# Binder design against beta-lactamase HcpC from an unclassified Pseudoalteromonas

Target sequence: MLEQNPELTPETQALIEKAQRGDADAQCNLGLMYINGQGVAQSDEKAVEYYHLAAEQGNALGQCNLGVMYKRGKGVAQSDEKAVKYYQLAAGQGNALGQCNLGVMYERGKGVAQSDESG

Starting minibinder: MSKKLSREELKEAVLKAFEELLEILKDPEEIDQAKKYAEKFREKSEKVPSDEDFLDVVEDALEFIHAILNRHKLSQ

A model of the two together, with the target as the first chain:
């Protein structure tokens, strides 16, 4: 039985059931709900768990959002390298946010080797 | 290819992300906010002289796009 919020609506319950059945889009959306504390108690750690499930199934927004969590160290230990890994996965699917976030990491030299022409 | 984005290429990619956001939004106020932010982003990104300031402008725009897109997804 999943945790319930006192203001849990039928819509939120349906989303939670979809996420528990492995629906990647529902998992990403539930992660978003945990970030905002909307319909559920706010939790960065829970958001990361659901983003991870969605990202492992190839959900591009989930991959982007997980990348942001690693970049900022929210709900996980901060890691520029892991942020780049997930941005690369999203960018490889043509996701514009993933491409942009990845571009920023490369321009800042974060999470990438400083061996670009040994310069 | 992703390791060699110029400032112009990154600016264009952010503007494309705004375009994609605008195609899915239905709330007129959010549409107006996104259009205004995209214009402000373009102006700011052209006026900042340092790469560090440029990247800050890009990151702020990406956070805005993420927030609005995430809110829209929750309203489905």

Every structure and every change in binding here is a computer prediction, not a measurement.

## Lys3Arg, Val14Tyr, Asp56Val

Q: What do arginine in place of the binder's Lys3, tyrosine in place of Val14 and valine in place of Asp56 do? Lys3, in a loop, grazes target Tyr106; Val14, in helix 1, rests on target Cys100; Asp56, in helix 3, forms a salt bridge with target Arg108.

A: This variant scores far below its parent, the best design so far. Arg3 and Tyr14 keep the old contacts, but Val56 makes none, and binder Glu59 loses its bridge to target Lys71. The lost charge pairing may be the cost.

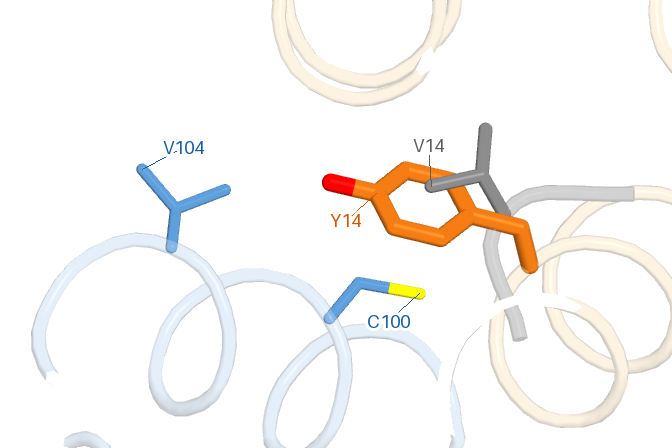
Tyrosine in place of Val14 near Cys100 and Val104, with old side chains gray, new ones orange and target residues blue. Dashes in these pictures mark polar contacts in a single prediction; only those that persist from model to model count as bonds in the text.

## Gln33Lys, Asp51Leu, His66Gln

Q: What about lysine in place of Gln33, leucine in place of Asp51 and glutamine in place of His66? Only His66, in helix 3, engages the target, touching Cys64 and Leu97 and hydrogen-bonding to Asn65 and Asn101.

A: The variant is a better predicted binder and becomes the parent. Gln66 retains target Asn65 and Leu97, while helix 2's Lys33 stays clear. Leu51 brushes target Glu107, where removing an acid may ease repulsion.

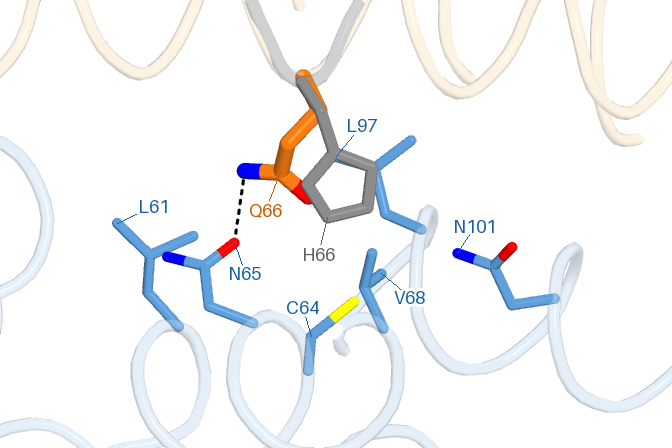
Glutamine in place of His66, by target Asn65, Leu97 and Asn101.

## Leu10Phe, Leu69Arg, Leu74Met

Q: How do phenylalanine in place of Leu10, arginine in place of Leu69 and methionine in place of Leu74 fare? Helix 1's Leu10 skims target Cys100, Gly103 and Val104. In helix 3, Leu69 covers target Leu61, and Leu74 meets target Asn29, Leu32 and Met33.

A: A much weaker binder is expected. Phe10 adds packing and Met74 shifts toward target Gln38, but Arg69 hardly reaches target Leu61. A charge probably suits that greasy spot poorly.

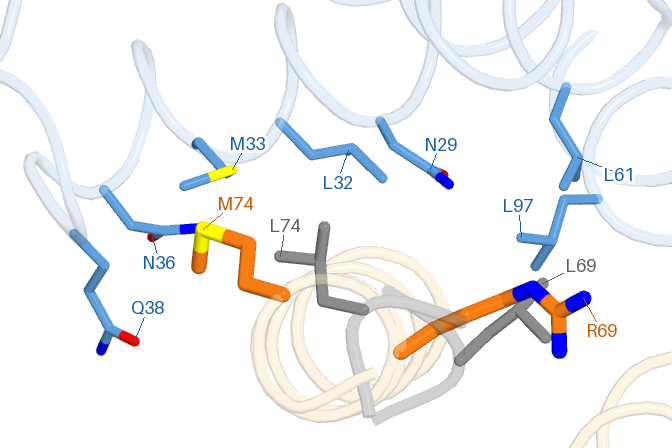
Methionine in place of Leu74 and arginine in place of Leu69, near target Leu32, Met33 and Leu61.

## Ala17Leu, Asp56Glu, Gln66Arg

Q: What follows from leucine in place of Ala17, glutamate in place of Asp56 and arginine in place of Gln66? Helix 1's Ala17 grazes target Ala96, Asp56 pairs with target Arg108, and Gln66 contacts target Asn65 and Leu97.

A: It scores above the parent and takes over. Leu17 lies against target Ala96 and Leu97, and Arg66 keeps glutamine's contacts while adding target Val68. Extra nonpolar packing plausibly outweighs Glu56's loss of the bridge.

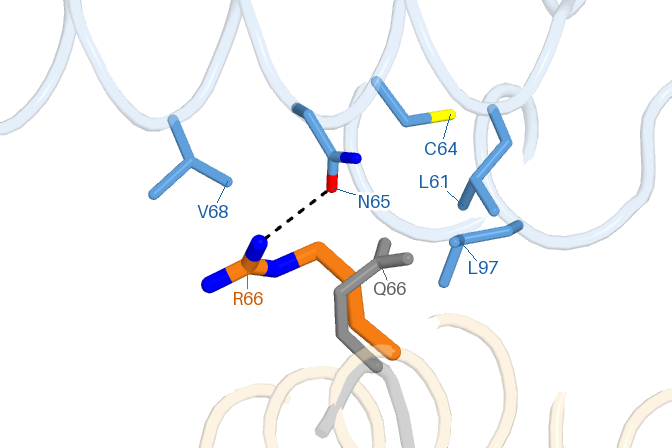
Arginine in place of Gln66, beside target Asn65, Val68 and Leu97.

## Glu20Asp, Leu55Met, Val58Asn

Q: How about aspartate in place of Glu20, methionine in place of Leu55 and asparagine in place of Val58? Helix 1's Glu20 skims target Ala96. In helix 3, Leu55 leans on target Glu107 and Arg108, and Val58 on target Val104.

A: This is a poorer predicted binder. Met55 adds target Val104, but Asp20 and Asn58 touch nothing steadily. Polar asparagine is probably a poor partner for valine.

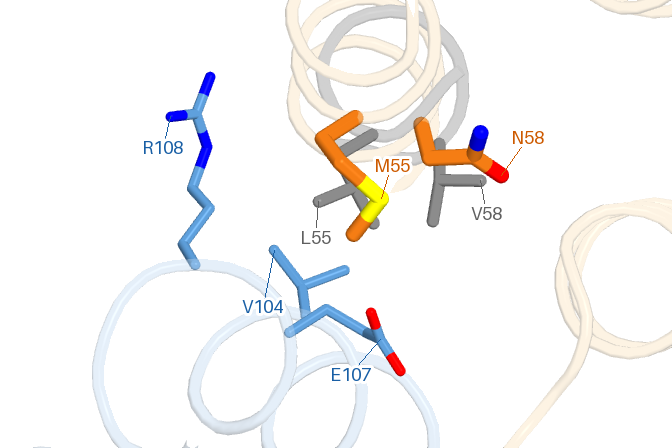
Methionine in place of Leu55 and asparagine in place of Val58, near target Val104.

## Lys4Tyr, Leu62Phe

Q: What happens with tyrosine in place of Lys4 and phenylalanine in place of Leu62? The loop's Lys4 touches target Glu107; helix 3's Leu62 nestles against target Leu97, Cys100 and Asn101.

A: The variant scores far below the parent, with no reliable placement on the target. A ring may be too bulky at 62, though Tyr4 could also contribute.

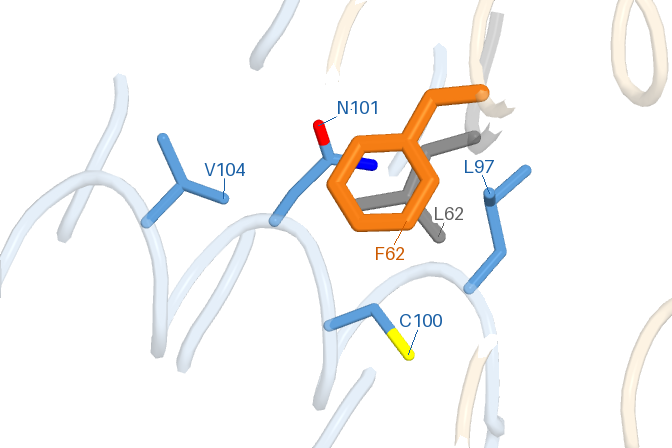
Phenylalanine in place of Leu62, among target Leu97, Cys100 and Asn101.

## Glu20Leu, Glu59Asn

Q: What comes of leucine in place of Glu20 and asparagine in place of Glu59? Glu20 brushes target Ala96, while helix 3's Glu59 bridges target Lys71 and Arg108.

A: It is expected to be a far weaker binder. Leu20 makes no steady contact, and Asn59 only hydrogen-bonds to target Lys71. That positive pair likely needs an acid.

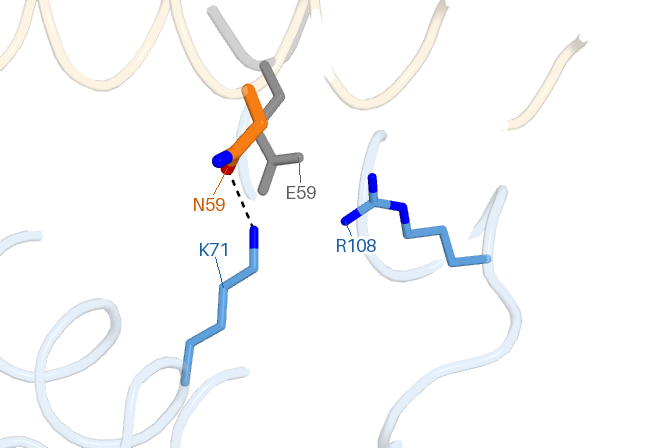
Asparagine in place of Glu59, near target Lys71 and Arg108.

## Leu17Arg, Leu51Met, Arg66His

Q: And arginine in place of Leu17, methionine in place of Leu51 and histidine in place of Arg66? Leu17 covers target Ala96 and Leu97, Leu51 grazes target Glu107, and Arg66 contacts target Asn65, Val68 and Leu97.

A: The result is a much poorer predicted binder. Arg17 and Met51 keep the same neighbors, while His66 trades target Val68 for Cys64. Placing Arg17's charge on a nonpolar patch may hurt.

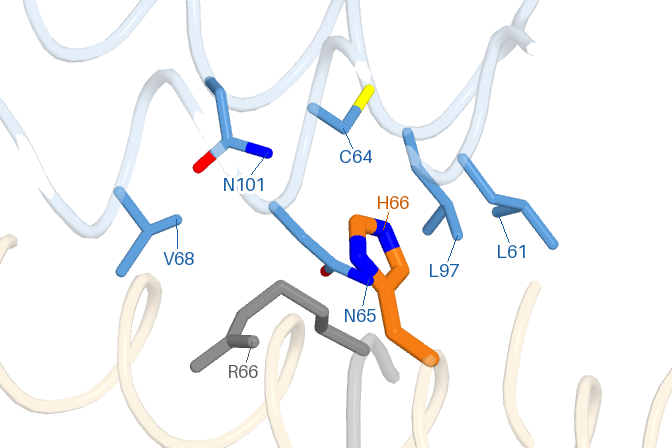
Histidine in place of Arg66, by target Cys64, Asn65 and Val68.

## Glu63Gly, Arg66Ser

Q: What do glycine in place of Glu63 and serine in place of Arg66 do? Glu63, in helix 3, skims target Val68; Arg66 hydrogen-bonds to target Asn65 and lies across Val68 and Leu97.

A: This variant lands far below the parent in score. Ser66 keeps only the hydrogen bond, and Gly63 touches nothing. Serine seems too short to pack, and glycine may loosen the helix.

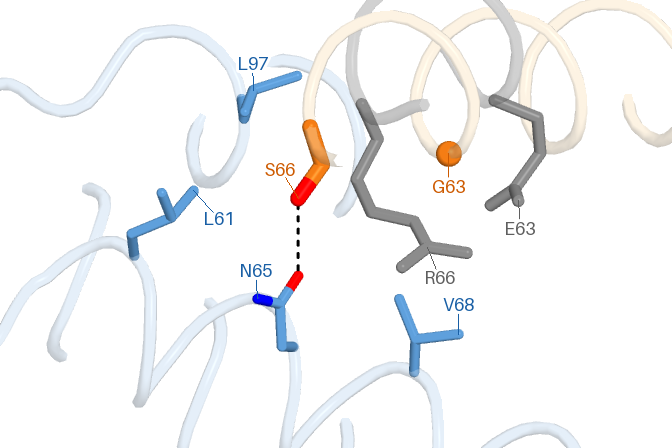
Serine in place of Arg66 and glycine in place of Glu63, near target Asn65 and Val68.

## Ser2Ala, Leu10Asp, Glu63Asp

Q: How do alanine in place of Ser2, aspartate in place of Leu10 and aspartate in place of Glu63 fare? These touch target Tyr106, Cys100 and, lightly, Val68, respectively.

A: It scores about level with the parent, which stays. Ala2 loses contact and Asp10 nears the like-charged target Glu107, but Asp63 bridges to target Arg72. The effects may cancel.

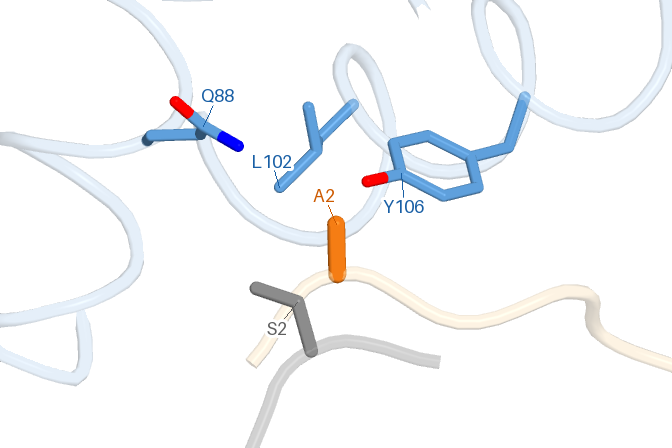
Alanine in place of Ser2, near target Tyr106.

## Leu51Phe, Asn70Tyr

Q: What about phenylalanine in place of Leu51 and tyrosine in place of Asn70, both in helix 3? Leu51 brushes target Glu107; Asn70 touches target Leu32 and hydrogen-bonds to Asn65.

A: A much weaker binder is expected. Phe51 presses on target Glu107, and Tyr70 adds packing and hydrogen bonds around target Leu61. Binder Arg66 and Leu74 lose some packing, but the contacts don't explain so large a drop.

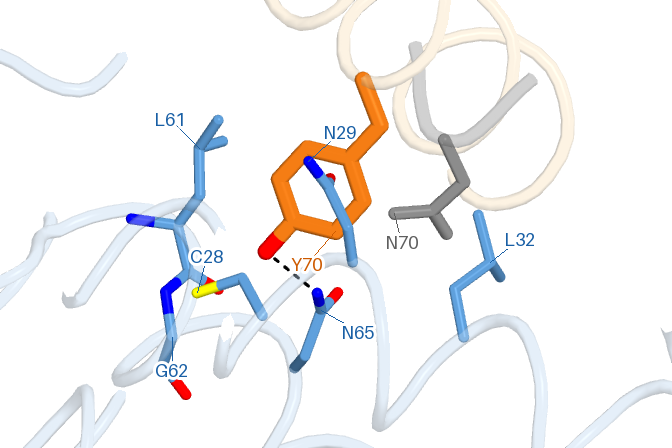
Tyrosine in place of Asn70, among target Leu32, Leu61 and Asn65.

## Ser2Val, Glu20Asn, Leu55Tyr

Q: What follows from valine in place of Ser2, asparagine in place of Glu20 and tyrosine in place of Leu55? Ser2 touches target Tyr106, Glu20 grazes target Ala96, and Leu55 rests on target Glu107 and Arg108.

A: The variant scores far below the parent. Val2 moves to target Ser118, Asn20 loses touch, and Tyr55 adds a hydrogen bond to target Glu107. Binder Leu69 leaves target Leu61, perhaps reflecting a shifted helix.

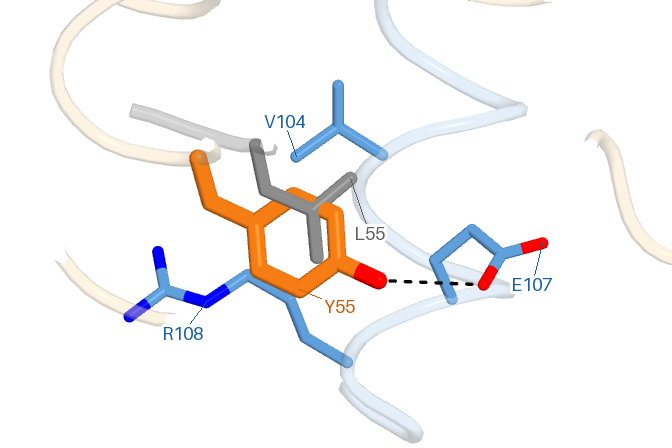
Tyrosine in place of Leu55, by target Glu107 and Arg108.

## Val14Phe, Leu62Tyr, Arg66Leu

Q: How about phenylalanine in place of Val14, tyrosine in place of Leu62 and leucine in place of Arg66? Val14 skims target Cys100, Leu62 sits against target Leu97, Cys100 and Asn101, and Arg66 contacts target Asn65, Val68 and Leu97.

A: It is a far poorer predicted binder, and its position on the target is uncertain. Tyr62 may crowd the site, and Leu66's side chain cannot hydrogen-bond.

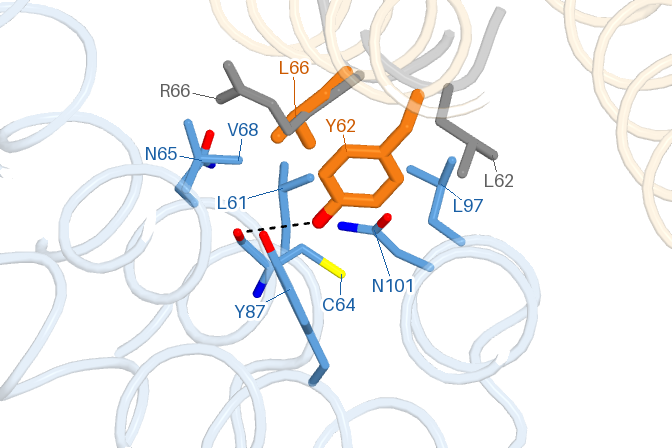
Tyrosine in place of Leu62 and leucine in place of Arg66, near target Asn65, Leu97 and Asn101.

## Glu20Thr, Arg66Lys, Arg71Ile

Q: What comes of threonine in place of Glu20, lysine in place of Arg66 and isoleucine in place of Arg71? Glu20 and helix 3's Arg71 graze target Ala96 and Leu32, respectively; Arg66 contacts target Asn65, Val68 and Leu97.

A: This scores far below the parent and yields no trustworthy complex. Positive charge alone may not suffice at 66, though the cause isn't isolated.

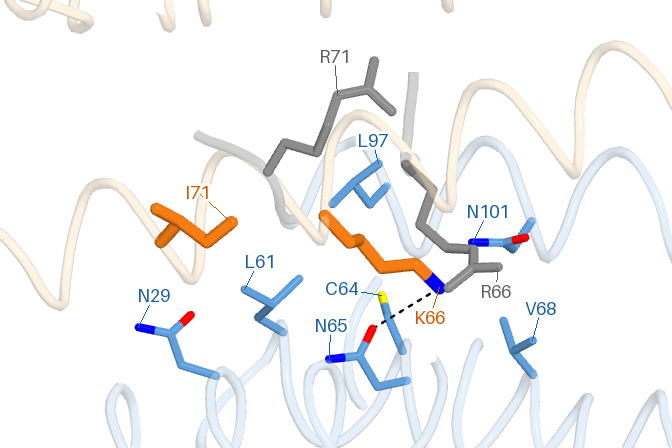
Lysine in place of Arg66 and isoleucine in place of Arg71, with target Asn29, Asn65 and Val68.

## Ala13Val, Leu51Asn

Q: What do valine in place of Ala13 and asparagine in place of Leu51 do? Helix 1's Ala13 lightly touches target Cys100, as Leu51 does target Glu107.

A: The variant is expected to be a much weaker binder. Val13 meets target Cys100 more fully and Asn51 still grazes Glu107, while binder Leu69 loses target Leu61. Valine's bulk might nudge the binder askew.

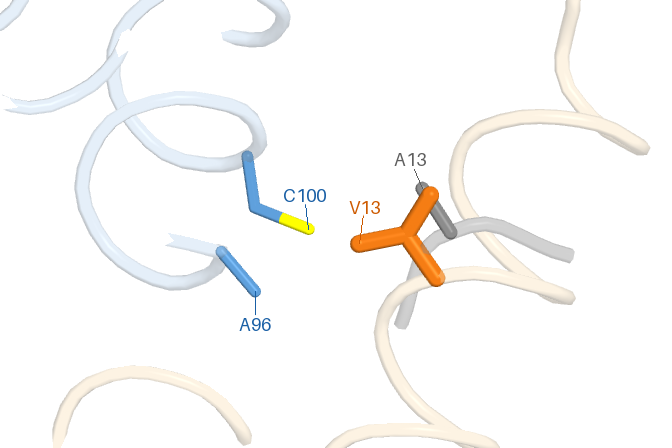
Valine in place of Ala13, near target Ala96 and Cys100.

## Glu56Asp, Lys73Gln

Q: And aspartate in place of Glu56 with glutamine in place of Lys73? Glu56 skims target Arg108; Lys73, late in helix 3, rests on target Leu61.

A: It is a better predicted binder and becomes the parent. Asp56 restores the bridge to target Arg108, and Gln73 keeps target Leu61 while hydrogen-bonding to Asn29. Either polar gain could be responsible.

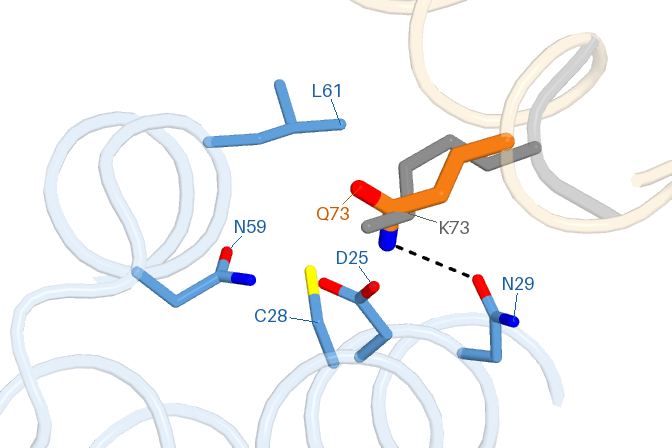
Glutamine in place of Lys73, beside target Asn29 and Leu61.

## Lys4Ser, Gln73Tyr

Q: How do serine in place of Lys4 and tyrosine in place of Gln73 fare? Lys4 contacts target Glu107 and Ser118, and Gln73 contacts target Asn29 and Leu61.

A: The variant scores about the same, so the parent stays. Ser4 hydrogen-bonds to target Glu107; Tyr73 keeps target Leu61 and a hydrogen bond to Asn29, now through backbone. Similar contacts probably explain the tie.

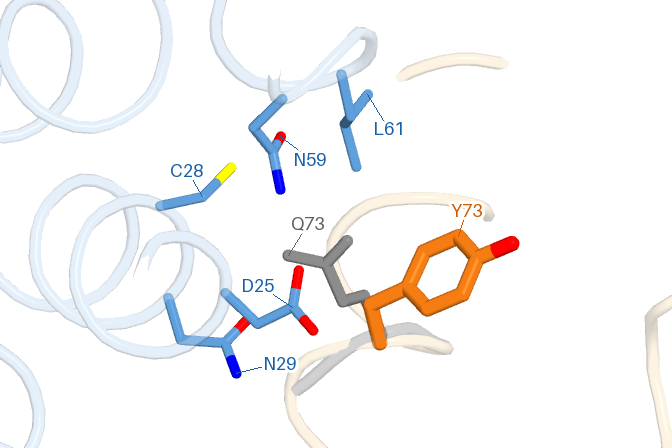
Tyrosine in place of Gln73, beside target Asn29 and Leu61.

## Asp56Glu, Leu62Arg, Leu69Ala

Q: What about glutamate in place of Asp56, arginine in place of Leu62 and alanine in place of Leu69? Asp56 bridges to target Arg108, Leu62 meets target Leu97, Cys100 and Asn101, and Leu69 covers target Leu61.

A: This is a much poorer predicted binder, with no dependable docking. Burying a charge at 62 and shrinking Leu69 are plausible causes.

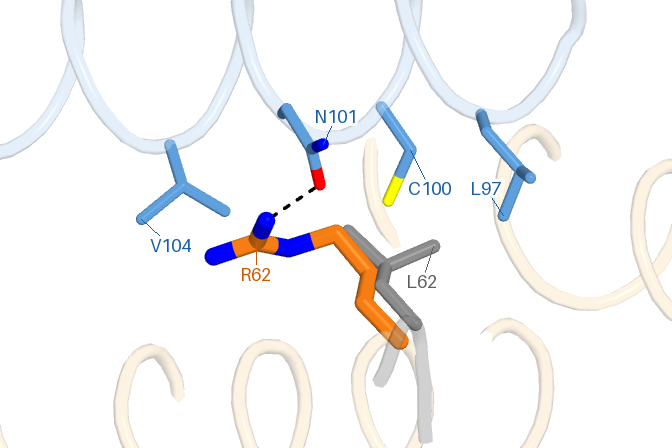
Arginine in place of Leu62, among target Leu97, Cys100 and Asn101.

## Leu55Tyr, Asp56Tyr

Q: What happens with tyrosine in place of both Leu55 and Asp56? Leu55 leans on target Glu107 and Arg108, and Asp56 pairs with target Arg108.

A: It scores below the parent. Tyr55 hydrogen-bonds to target Glu107, but Tyr56 only brushes Arg108. The new bond apparently cannot offset the lost acid.

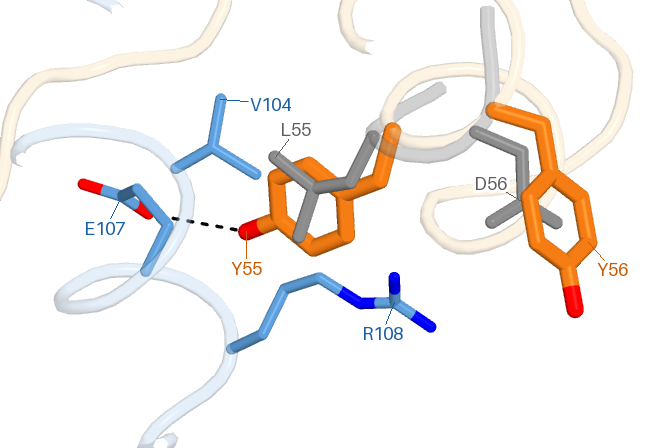
Tyrosine in place of Leu55 and Asp56, near target Glu107 and Arg108.

## The overall best design

The best design carries Leu17, Lys33, Leu51, Arg66 and Gln73, with Asp56 restored. It scores far above the start, and its predicted interface is confident.

Final sequence: MSKKLSREELKEAVLKLFEELLEILKDPEEIDKAKKYAEKFREKSEKVPSLEDFLDVVEDALEFIRAILNRHQLSQ

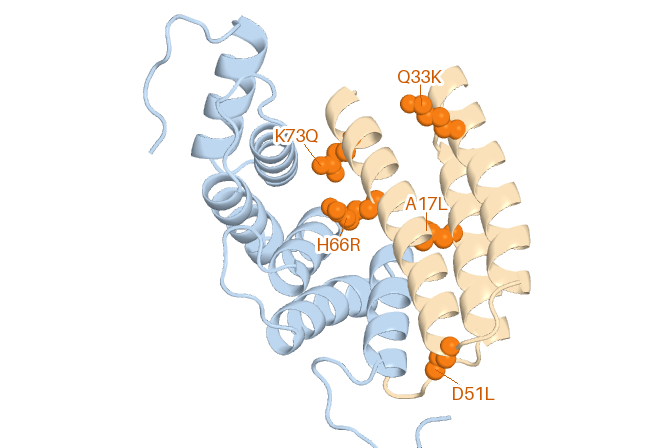
The final complex, with the target pale blue, the binder pale orange and side chains that differ from the start as orange spheres.

## What this target wants

The predictions favor an interface carried by binder helix 3, though replacements always came in groups, so individual roles are inferred. Moderately sized nonpolar side chains suit the packing sites: binder Leu62 and Leu17 around target Leu97, Val58 on target Val104, Leu55 along target Glu107 and Arg108, Leu69 on target Leu61, and Leu74 on target Leu32 and Met33.

Acids at binder positions 56, 59 and 63 complement target Arg108, Lys71 and Arg72. Binder Arg66, Asn70 and Gln73 combine packing with hydrogen bonds to target Asn65 or Asn29.

The predictions argue against rings at binder positions 55, 62 and 70, charges at 17, 62 and 69, a very short side chain at 66, and removing the acids that face target Arg108.